# A nanobody against the helices and loops of a CheY-like protein

The site on this CheY-like chemotaxis protein posed a problem of mixed chemistry. Nonpolar side chains lay among lysines, threonines and an aspartate, so a binder had to cover greasy surface while accommodating charged and polar groups that are costly to strip of water. The structures and binding changes described here are all predictions from a computational model, and none was observed in an experiment.

Target sequence: MKKFKDLECILLVDDDAPTNFIHTKMIQKSGVDVAIKAVTSAQEALDYITHTGAYEHTPDKMMQPGIIFLDINMPGLSGWDFIEEYRKLDSRFKIHVIIIMLTTSLNPADEAHAKSIAEIACFLHKPLKPETVVELSQRFFEEL

Starting nanobody (VHH) sequence: EVQLVESGGGLVQAGGSLRLSCVASGITSPLEWMAWYRQPPGNERDWVATIVGGDTFYADSVKGRFTVSRDNAKNTLYLQMNSLEPEDTATYYCWDYFRKIWGQGTLVTVSS

A model of the two together, with the target as the first chain:
């Protein structure tokens, strides 16, 4: 298992629960020592990060995400809407956080749009692969 | 025009087996990320199994009984269903994650 400084949790944000399950298994196969939290909406992700809503009364084991894997196309609030709300958050919720956009989109405009957004570190296509998890961890965090 | 057509459904007694097929036509690249879903009568579609690259994944309710596989030479996705239970009664659909298309469905009825 590989451990990285300040990478305690990976947050998966995708409205498709089977995709979250598959990506959880891919992260586990990577050998990166990290907690994994999966949510199925942008609002649930914001609630988790800020300890509100369903997460208001779960103080003990909530870890600040170091990596957020964010789907673009979600009902209600999209991945783009998540970024807009994320910008408004108090800086205390954003320490050591990297946002990675994951999508099945073949639209070149989506990639160009993501590259214009400072909060997005990378734009990647699904499915998430184990070797990609290691590469991102090594790129953005210090291996211990 | 890309199409997915399921077949192999039918009536089977509990404990029996069926093999479903999903044939893709009009495709120019392999079936890389495919899934089976099912819709029980009066309910929403539930995920059953996924094949992506060389990996397979299963819902807890079917694990150990169902096997998803793929034959890219025939552009065909398969679902082998063993030890069928009445709760497996549903219309089964194939789904292509990259092309974002559903098949038309094949009905499986498991009688007790």
């Amino acid at each position: 298992m590989k451990k990285f400084k300040d990478l305690e949790c990976i947050l998966l944000v995708d409205d498709d629960a089977p995709t979250n399950f598959i990506h959880t298994k891919m992260i586990q196969k990577s050998g990166v020592d990290v907690a994994i939290k999966a949510v199925t909406s942008a609002q649930e992700a914001l609630d988790y990060i800020t300890h509100t809503g369903a997460y208001e009364h779960t103080p003990d084991k909530m870890m600040q995400p170091g990596i957020i894997f964010l789907d673009i196309n979600m009902p209600g609030l999209s991945g783009w809407d998540f970024i807009e709300e994320y910008r408004k958050l108090d800086s205390r919720f954003k320490i050591h956080v990297i946002i990675i956009m994951l999508t099945t989109s073949l639209n070149p405009a989506d990639e160009a749009h993501a590259k214009s957004i400072a909060e997005i570190a990378c734009f990647l296509h699904k499915p998430l692969k184990p070797e990609t998890v290691v590469e991102l961890s090594q790129r953005f965090f210090e291996e211990l | 025009e890309v199409q997915l057509v399921e077949s192999g459904g039918g009536l089977v007694q509990a404990g029996g087996s069926l093999r479903l097929s999903c044939v893709a036509s009009g495709i120019t690249s392999p079936l890389e990320w495919m899934a089976w879903y099912r819709q029980p009568p009066g309910n929403e579609r539930d995920w059953v199994a996924t094949i992506v690259g060389g990996d397979t994944f299963y819902a807890d309710s079917v694990k150990g009984r169902f096997t998803v596989s793929r034959d890219n030479a025939k552009n065909t996705l398969y679902l082998q269903m063993n030890s069928l239970e009445p709760e497996d009664t549903a219309t089964y659909y194939c789904w292509d994650y990259f092309r974002k298309i559903w098949g038309q469905g094949t009905l499986v009825t498991v009688s007790s």

Residues are numbered sequentially along each chain, with no antibody numbering scheme. On the target, a helical stretch supplied Pro18, Thr19, Phe21, Ile22, Lys25, Met26 and Lys29. Loops supplied Asp16, Thr104, Lys126, Pro127 and Lys129, and Pro130 belonged to another helix.

The starting nanobody met the helical stretch mainly with framework residue Trp47 and with Thr50, Asp55 and Phe57 of CDR2. It reached the loops through Trp33 of CDR1, framework residue Tyr37, Val52 of CDR2, and Tyr97 and Phe98 of CDR3. Each trial was built on the best design so far, called the parent, and compared with it.

## CDR2 and the helical face

Trial 1 changed the binder's phenylalanine 57 to histidine. The variant's predicted interaction lost a great deal of strength against the parent. Phe57 had rested on the target's Phe21, Ile22, Lys25 and Met26, a largely nonpolar surface, since even lysine has a hydrocarbon stem. With histidine, the model could not place the nanobody reliably. A smaller, more polar ring probably suited this surface poorly, and Phe57 stayed.

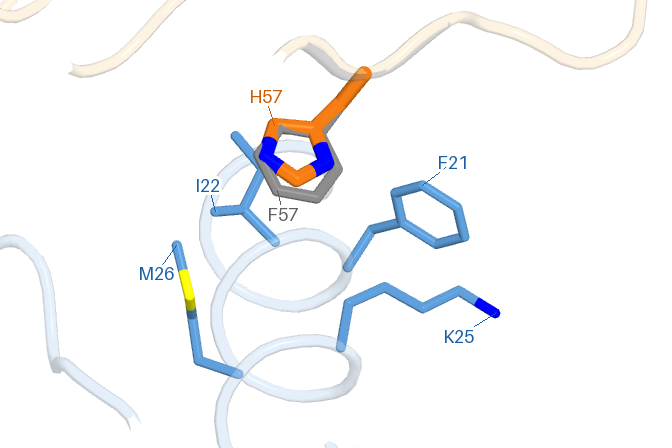
Phenylalanine 57 to histidine, overlaid on the parent's pose by target Phe21, Ile22, Lys25 and Met26, with the old side chain gray, the new one orange and target residues blue. Only one of the repeated predictions is pictured each time, with dashes for its possible hydrogen bonds; only those that persist from model to model count as bonds in the text.

In trial 2, after the substitution of aspartate 55 to tryptophan, the binder showed a large gain in predicted affinity over the parent. Asp55 had formed a salt bridge with the target's Lys29. Trp55 gave that up and lay against the target's Met26, Lys29, Lys129 and Pro130, while elsewhere the binder's Trp33 lost touch with target Thr104. Exposed salt bridges often contribute little because water competes for both charges, and a broad indole ring covering methionine, proline and lysine surfaces was plausibly worth more. This variant became the parent.

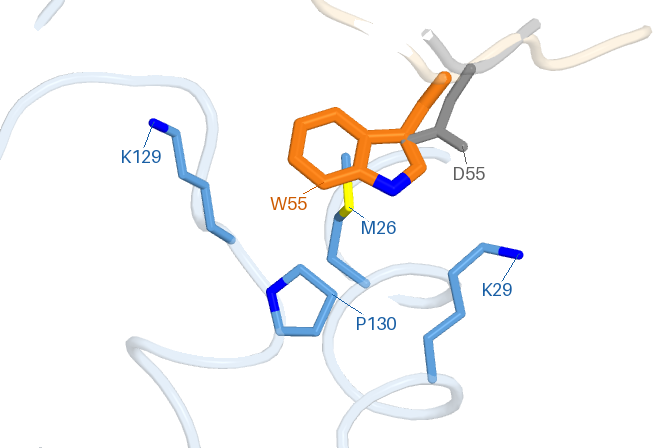
Aspartate 55 to tryptophan, with target Met26, Lys29, Lys129 and Pro130.

Trial 3 changed phenylalanine 57 to glycine, and versus the parent this was predicted to be a much weaker binder. In this parent, Phe57 covered the target's Ile22, Lys25 and Met26. Glycine left no side chain to do so, and no dependable binding arrangement emerged. The lost packing was the likeliest cause, although glycine can also loosen a backbone.

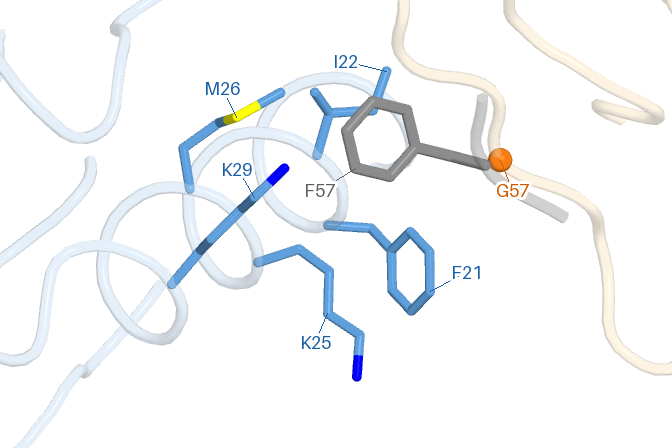
Phenylalanine 57 to glycine, with target Phe21, Ile22, Lys25, Met26 and Lys29.

Trial 4 changed glycine 54 to glutamate, and the modelled interaction weakened sharply against the parent. Gly54 had made no lasting contact with the target, yet the variant's position on the target became uncertain, so the contacts offered no explanation. One possibility was that CDR2 needed glycine's backbone freedom to present the neighboring Trp55. Gly54 was retained.

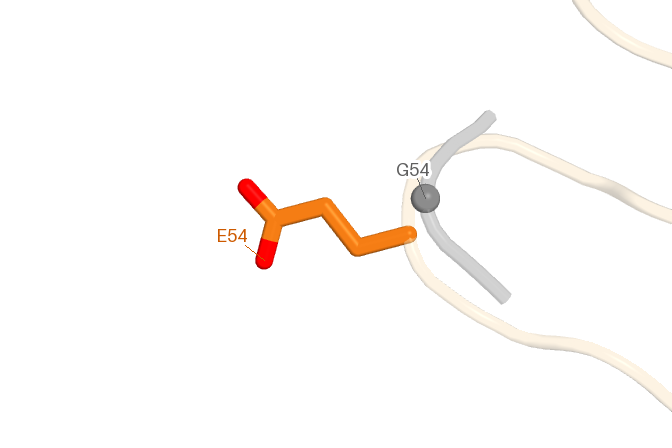
Glycine 54 to glutamate, with no target residue near enough to be drawn.

In trial 5, tryptophan 55 to tyrosine brought a clear loss in predicted affinity relative to the parent. Tyr55 still lay against the target's Met26, Lys29 and Pro130, but missed Lys129. It added a hydrogen bond to target Glu131, and the binder's Trp47 picked up contact with target Ile22. These additions apparently did not make up for the smaller ring, which suggested that broad coverage mattered more here than a new polar contact. Trp55 stayed.

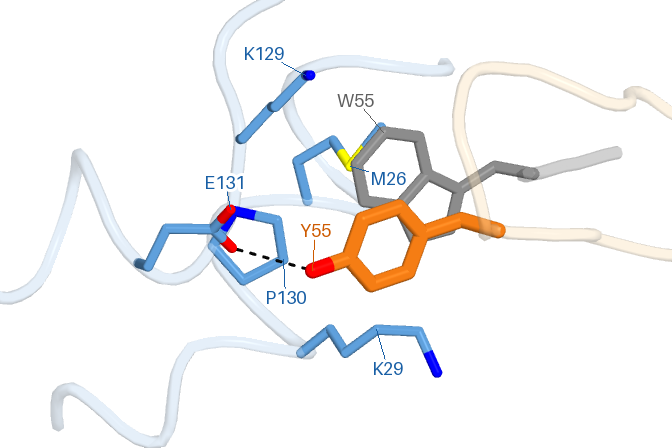
Tryptophan 55 to tyrosine, with target Met26, Lys29, Lys129, Pro130 and Glu131.

## CDR3 near the target's Asp16, and CDR2 across the site

Trial 6 changed tyrosine 97 to aspartate, giving what was probably about as good a binder as the parent. Tyr97 had hydrogen-bonded to the target's Asp16 in the starting design, but in this parent it only grazed target Asp16, Thr19 and Thr104. Asp97 put a negative charge near Asp16, which would ordinarily be unfavorable. The even outcome suggested that the ring had been contributing little and that the charge was tolerable. With no clear advantage for aspartate, the parent kept Tyr97.

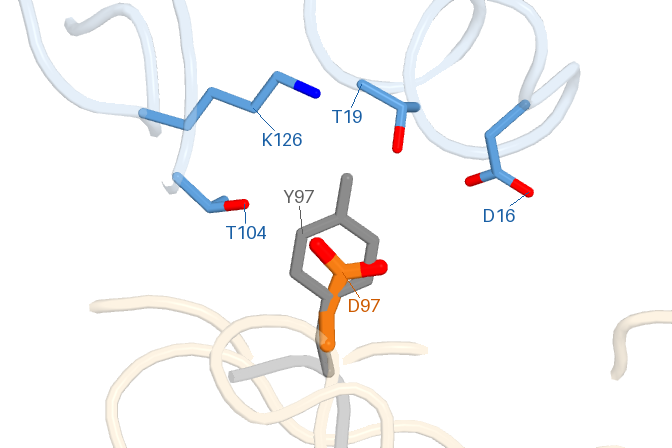
Tyrosine 97 to aspartate, with target Asp16, Thr19, Thr104 and Lys126.

Trial 7 combined tryptophan 55 to methionine with tyrosine 97 to leucine. The computed interaction lost much of its strength against the parent, and the model found no convincing fit. Flexible methionine may have been a poor stand-in for the flat indole on the target's Met26, Lys29, Lys129 and Pro130. Leucine, meanwhile, replaced a lightly engaged ring with a purely nonpolar group at a position near target Asp16. The two effects could not be separated, and neither substitution was kept.

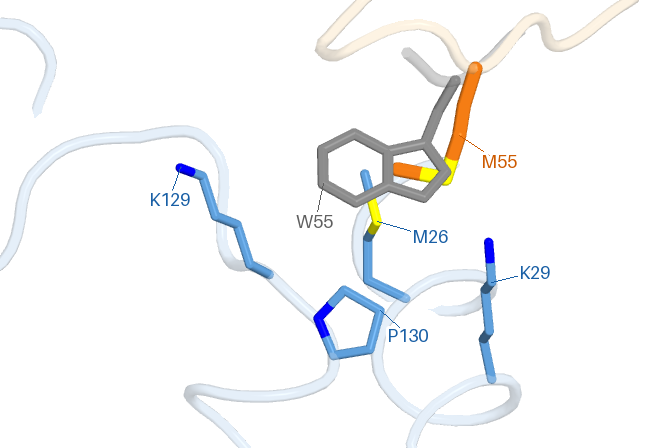
Tryptophan 55 to methionine, with target Met26, Lys29, Lys129 and Pro130.

Trial 8 paired valine 52 to isoleucine with tyrosine 97 to glutamate. After these substitutions, predicted affinity rose far above the parent's. Val52 had touched the target's Pro127, and Ile52, one carbon larger, reached target Ile22 as well, linking the loop and helix sides of the site. Glu97 traded the tyrosine's glancing contacts for a negative charge near target Asp16. The extra nonpolar contact was easier to rationalize, but this trial could not assign the gain to either substitution. Both were carried into the new parent.

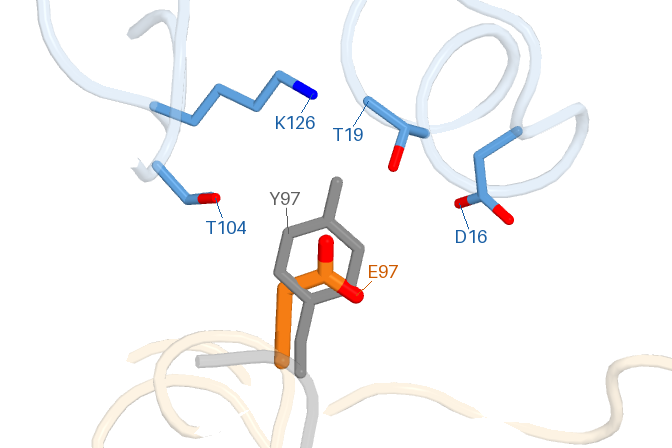
Tyrosine 97 to glutamate, with target Asp16, Thr19, Thr104 and Lys126.

Trial 9 changed phenylalanine 57 to isoleucine, which was expected to bind far more weakly than the parent. Phe57's packing on the target's Ile22, Lys25 and Met26 gave way to a complex that could not be modelled with confidence. Because isoleucine is also strongly nonpolar, greasiness alone seemed insufficient. The reach and flat face of the phenyl ring probably mattered too, and it was retained.

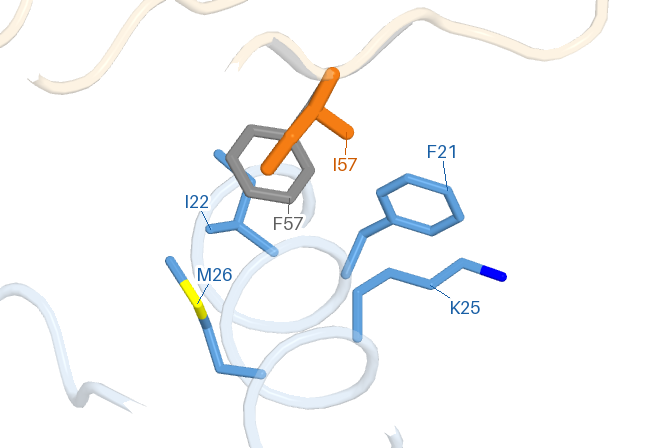
Phenylalanine 57 to isoleucine, overlaid on the parent's pose by target Phe21, Ile22, Lys25 and Met26.

Trial 10 combined tryptophan 55 to glutamine with lysine 100 to leucine. The predicted interaction was greatly weakened against the parent. Trp55 had been lying on the target's Met26, Lys29 and Pro130, whereas Lys100 of CDR3 only brushed target Thr104. The variant had no reliable placement. Exchanging the indole for a small polar amide was a plausible cause, but removing the lysine could have contributed, and both substitutions were dropped.

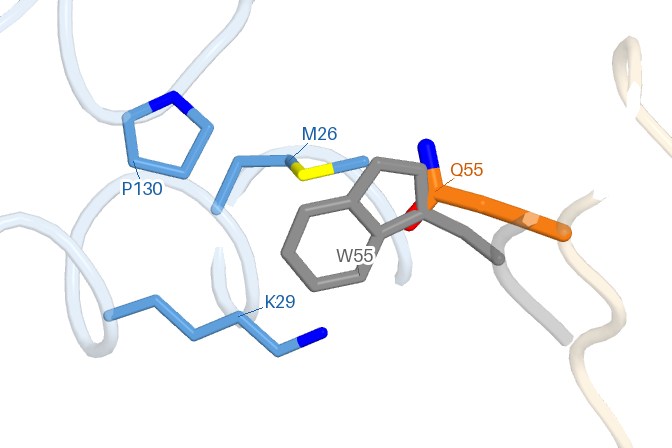
Tryptophan 55 to glutamine, with target Met26, Lys29 and Pro130.

In trial 11, glutamate 97 to alanine produced a large loss in computed affinity relative to the parent. The only notable feature of Glu97 had been its closeness to the like-charged Asp16 of the target, yet removing that apparent repulsion left the model without a settled complex. The contacts did not explain this. Tyrosine, aspartate and glutamate had all been workable here, so the position may have needed a polar side chain larger than alanine's methyl. Glu97 stayed.

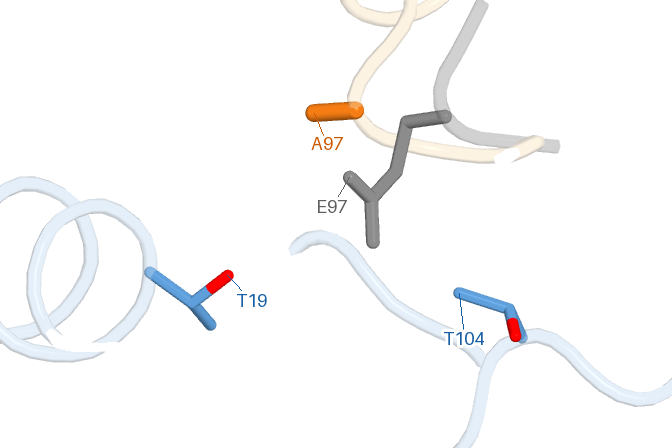
Glutamate 97 to alanine, with target Thr19 and Thr104.

## Aromatic residues at the loops and helices

Trial 12 changed phenylalanine 98 to tyrosine, and versus the parent this was predicted to be the stronger binder. Phe98 had rested against the target's Thr104. Tyr98 preserved that contact, packed against target Lys126 and formed a hydrogen bond to that lysine's backbone. Loops often leave backbone groups available for bonding, and the added hydroxyl probably took advantage of one without sacrificing the ring's packing. This variant became the parent.

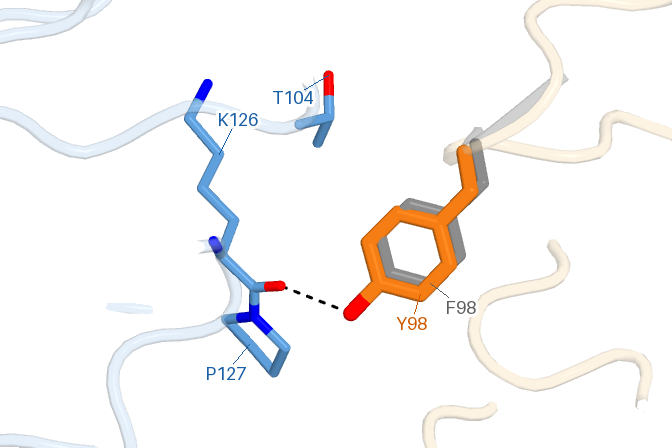
Phenylalanine 98 to tyrosine, with target Thr104, Lys126 and Pro127.

Trial 13 combined tryptophan 55 to isoleucine with phenylalanine 57 to isoleucine. The modelled interaction fell far below the parent's in strength. Trp55 had covered the target's Met26, Lys129 and Pro130, and Phe57 its Ile22, Lys25 and Met26, so the two rings shared the methionine. Without them, no trustworthy arrangement was found. Isoleucine at 57 had already been very damaging alone, so this rejected pair said little about isoleucine at 55.

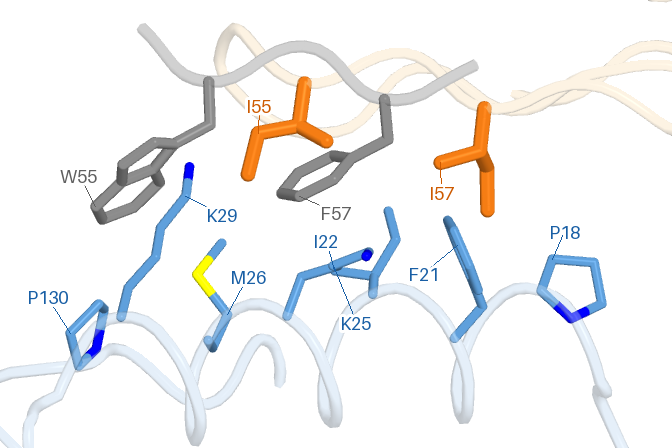
Tryptophan 55 and phenylalanine 57, each to isoleucine, with target Pro18, Phe21, Ile22, Lys25, Met26, Lys29 and Pro130.

In trial 14, after tryptophan 33 to valine, the binder showed a steep drop in expected affinity relative to the parent. Trp33 had lain against the target's Lys126 and Pro127, and the valine variant could not be confidently positioned. Aromatic faces pair well with proline rings and lysine stems, and valine was presumably too short to cover them. Trp33 stayed.

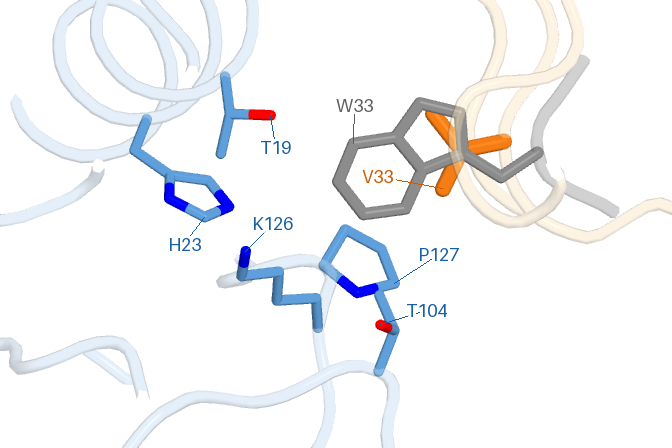
Tryptophan 33 to valine, with target Thr19, His23, Thr104, Lys126 and Pro127.

Trial 15 changed phenylalanine 57 to tyrosine, which was probably a weaker binder than the parent, though the loss was smaller than for the earlier substitutions there. Tyr57 touched the same target residues, Ile22, Lys25 and Met26, so the contacts alone did not account for the difference. Unlike at position 98, the hydroxyl gained no hydrogen bond to the target, and it may have carried a cost in crowding or lost hydration. Phe57 was kept.

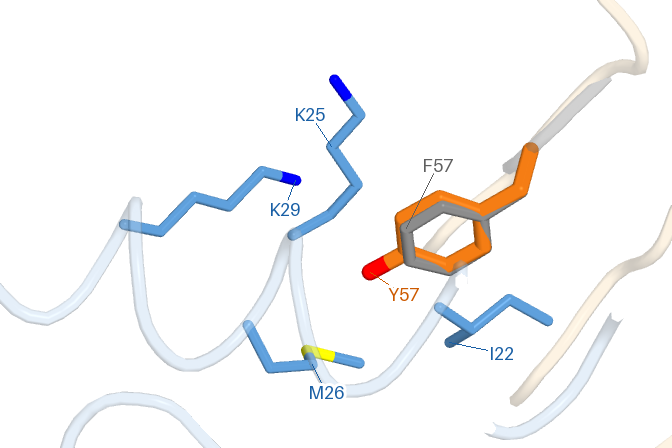
Phenylalanine 57 to tyrosine, with target Ile22, Lys25, Met26 and Lys29.

Trial 16 changed tryptophan 55 to glycine, and the predicted interaction lost a great deal of strength against the parent. Where Trp55 had packed against the target's Met26, Lys129 and Pro130, Gly55 made no persistent contact. As a lone substitution, this supported the inference that the large ring was a major anchor, and the parent stood.

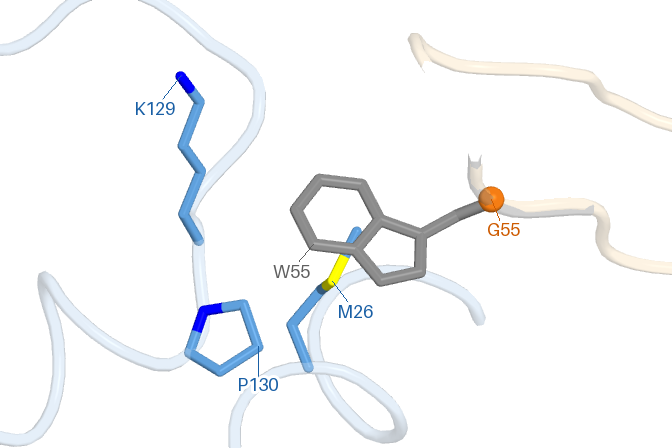
Tryptophan 55 to glycine, with target Met26, Lys129 and Pro130.

## What the target wants from a binder

The best design was the variant from trial 12, which carried valine 52 to isoleucine, aspartate 55 to tryptophan, tyrosine 97 to glutamate and phenylalanine 98 to tyrosine. It was predicted to bind far better than the starting nanobody, with a confidently modelled interface.

Final nanobody sequence: EVQLVESGGGLVQAGGSLRLSCVASGITSPLEWMAWYRQPPGNERDWVATIIGGWTFYADSVKGRFTVSRDNAKNTLYLQMNSLEPEDTATYYCWDEYRKIWGQGTLVTVSS

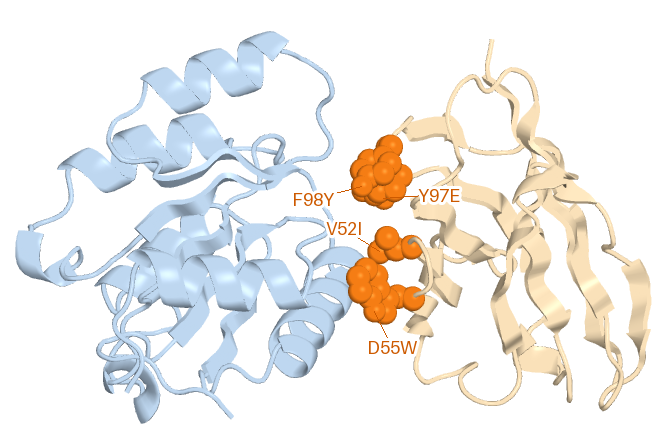
The whole final complex, with the target pale blue, the binder pale orange and the side chains that differ from the start shown as orange spheres.

The predictions favored an interface carried by aromatic rings. The binder did best with phenylalanine at 57 over the target's Ile22, Lys25 and Met26, tryptophan at 55 across Met26, Lys129 and Pro130, and tryptophan at 33 against Lys126 and Pro127. At 98 they favored tyrosine, which combined packing with a hydrogen bond to the target's Lys126 backbone.

Around these rings, the binder's Ile52 spanned target Ile22 and Pro127, although it was never tested alone. Glutamate was much preferred to alanine at 97, for reasons that remained unclear. The binder's Trp47 on target Pro18 and Phe21, Thr50 on Ile22, and Lys100 hydrogen-bonded to Thr104 completed the modelled interface, with their individual worth untested.

The predictions argued against shrinking the rings at 33, 55 and 57, adding polarity at 57, or putting glutamate in place of Gly54. They also warned against judging charges by eye at this site: giving up a salt bridge for broad packing helped, while removing an apparent repulsion hurt.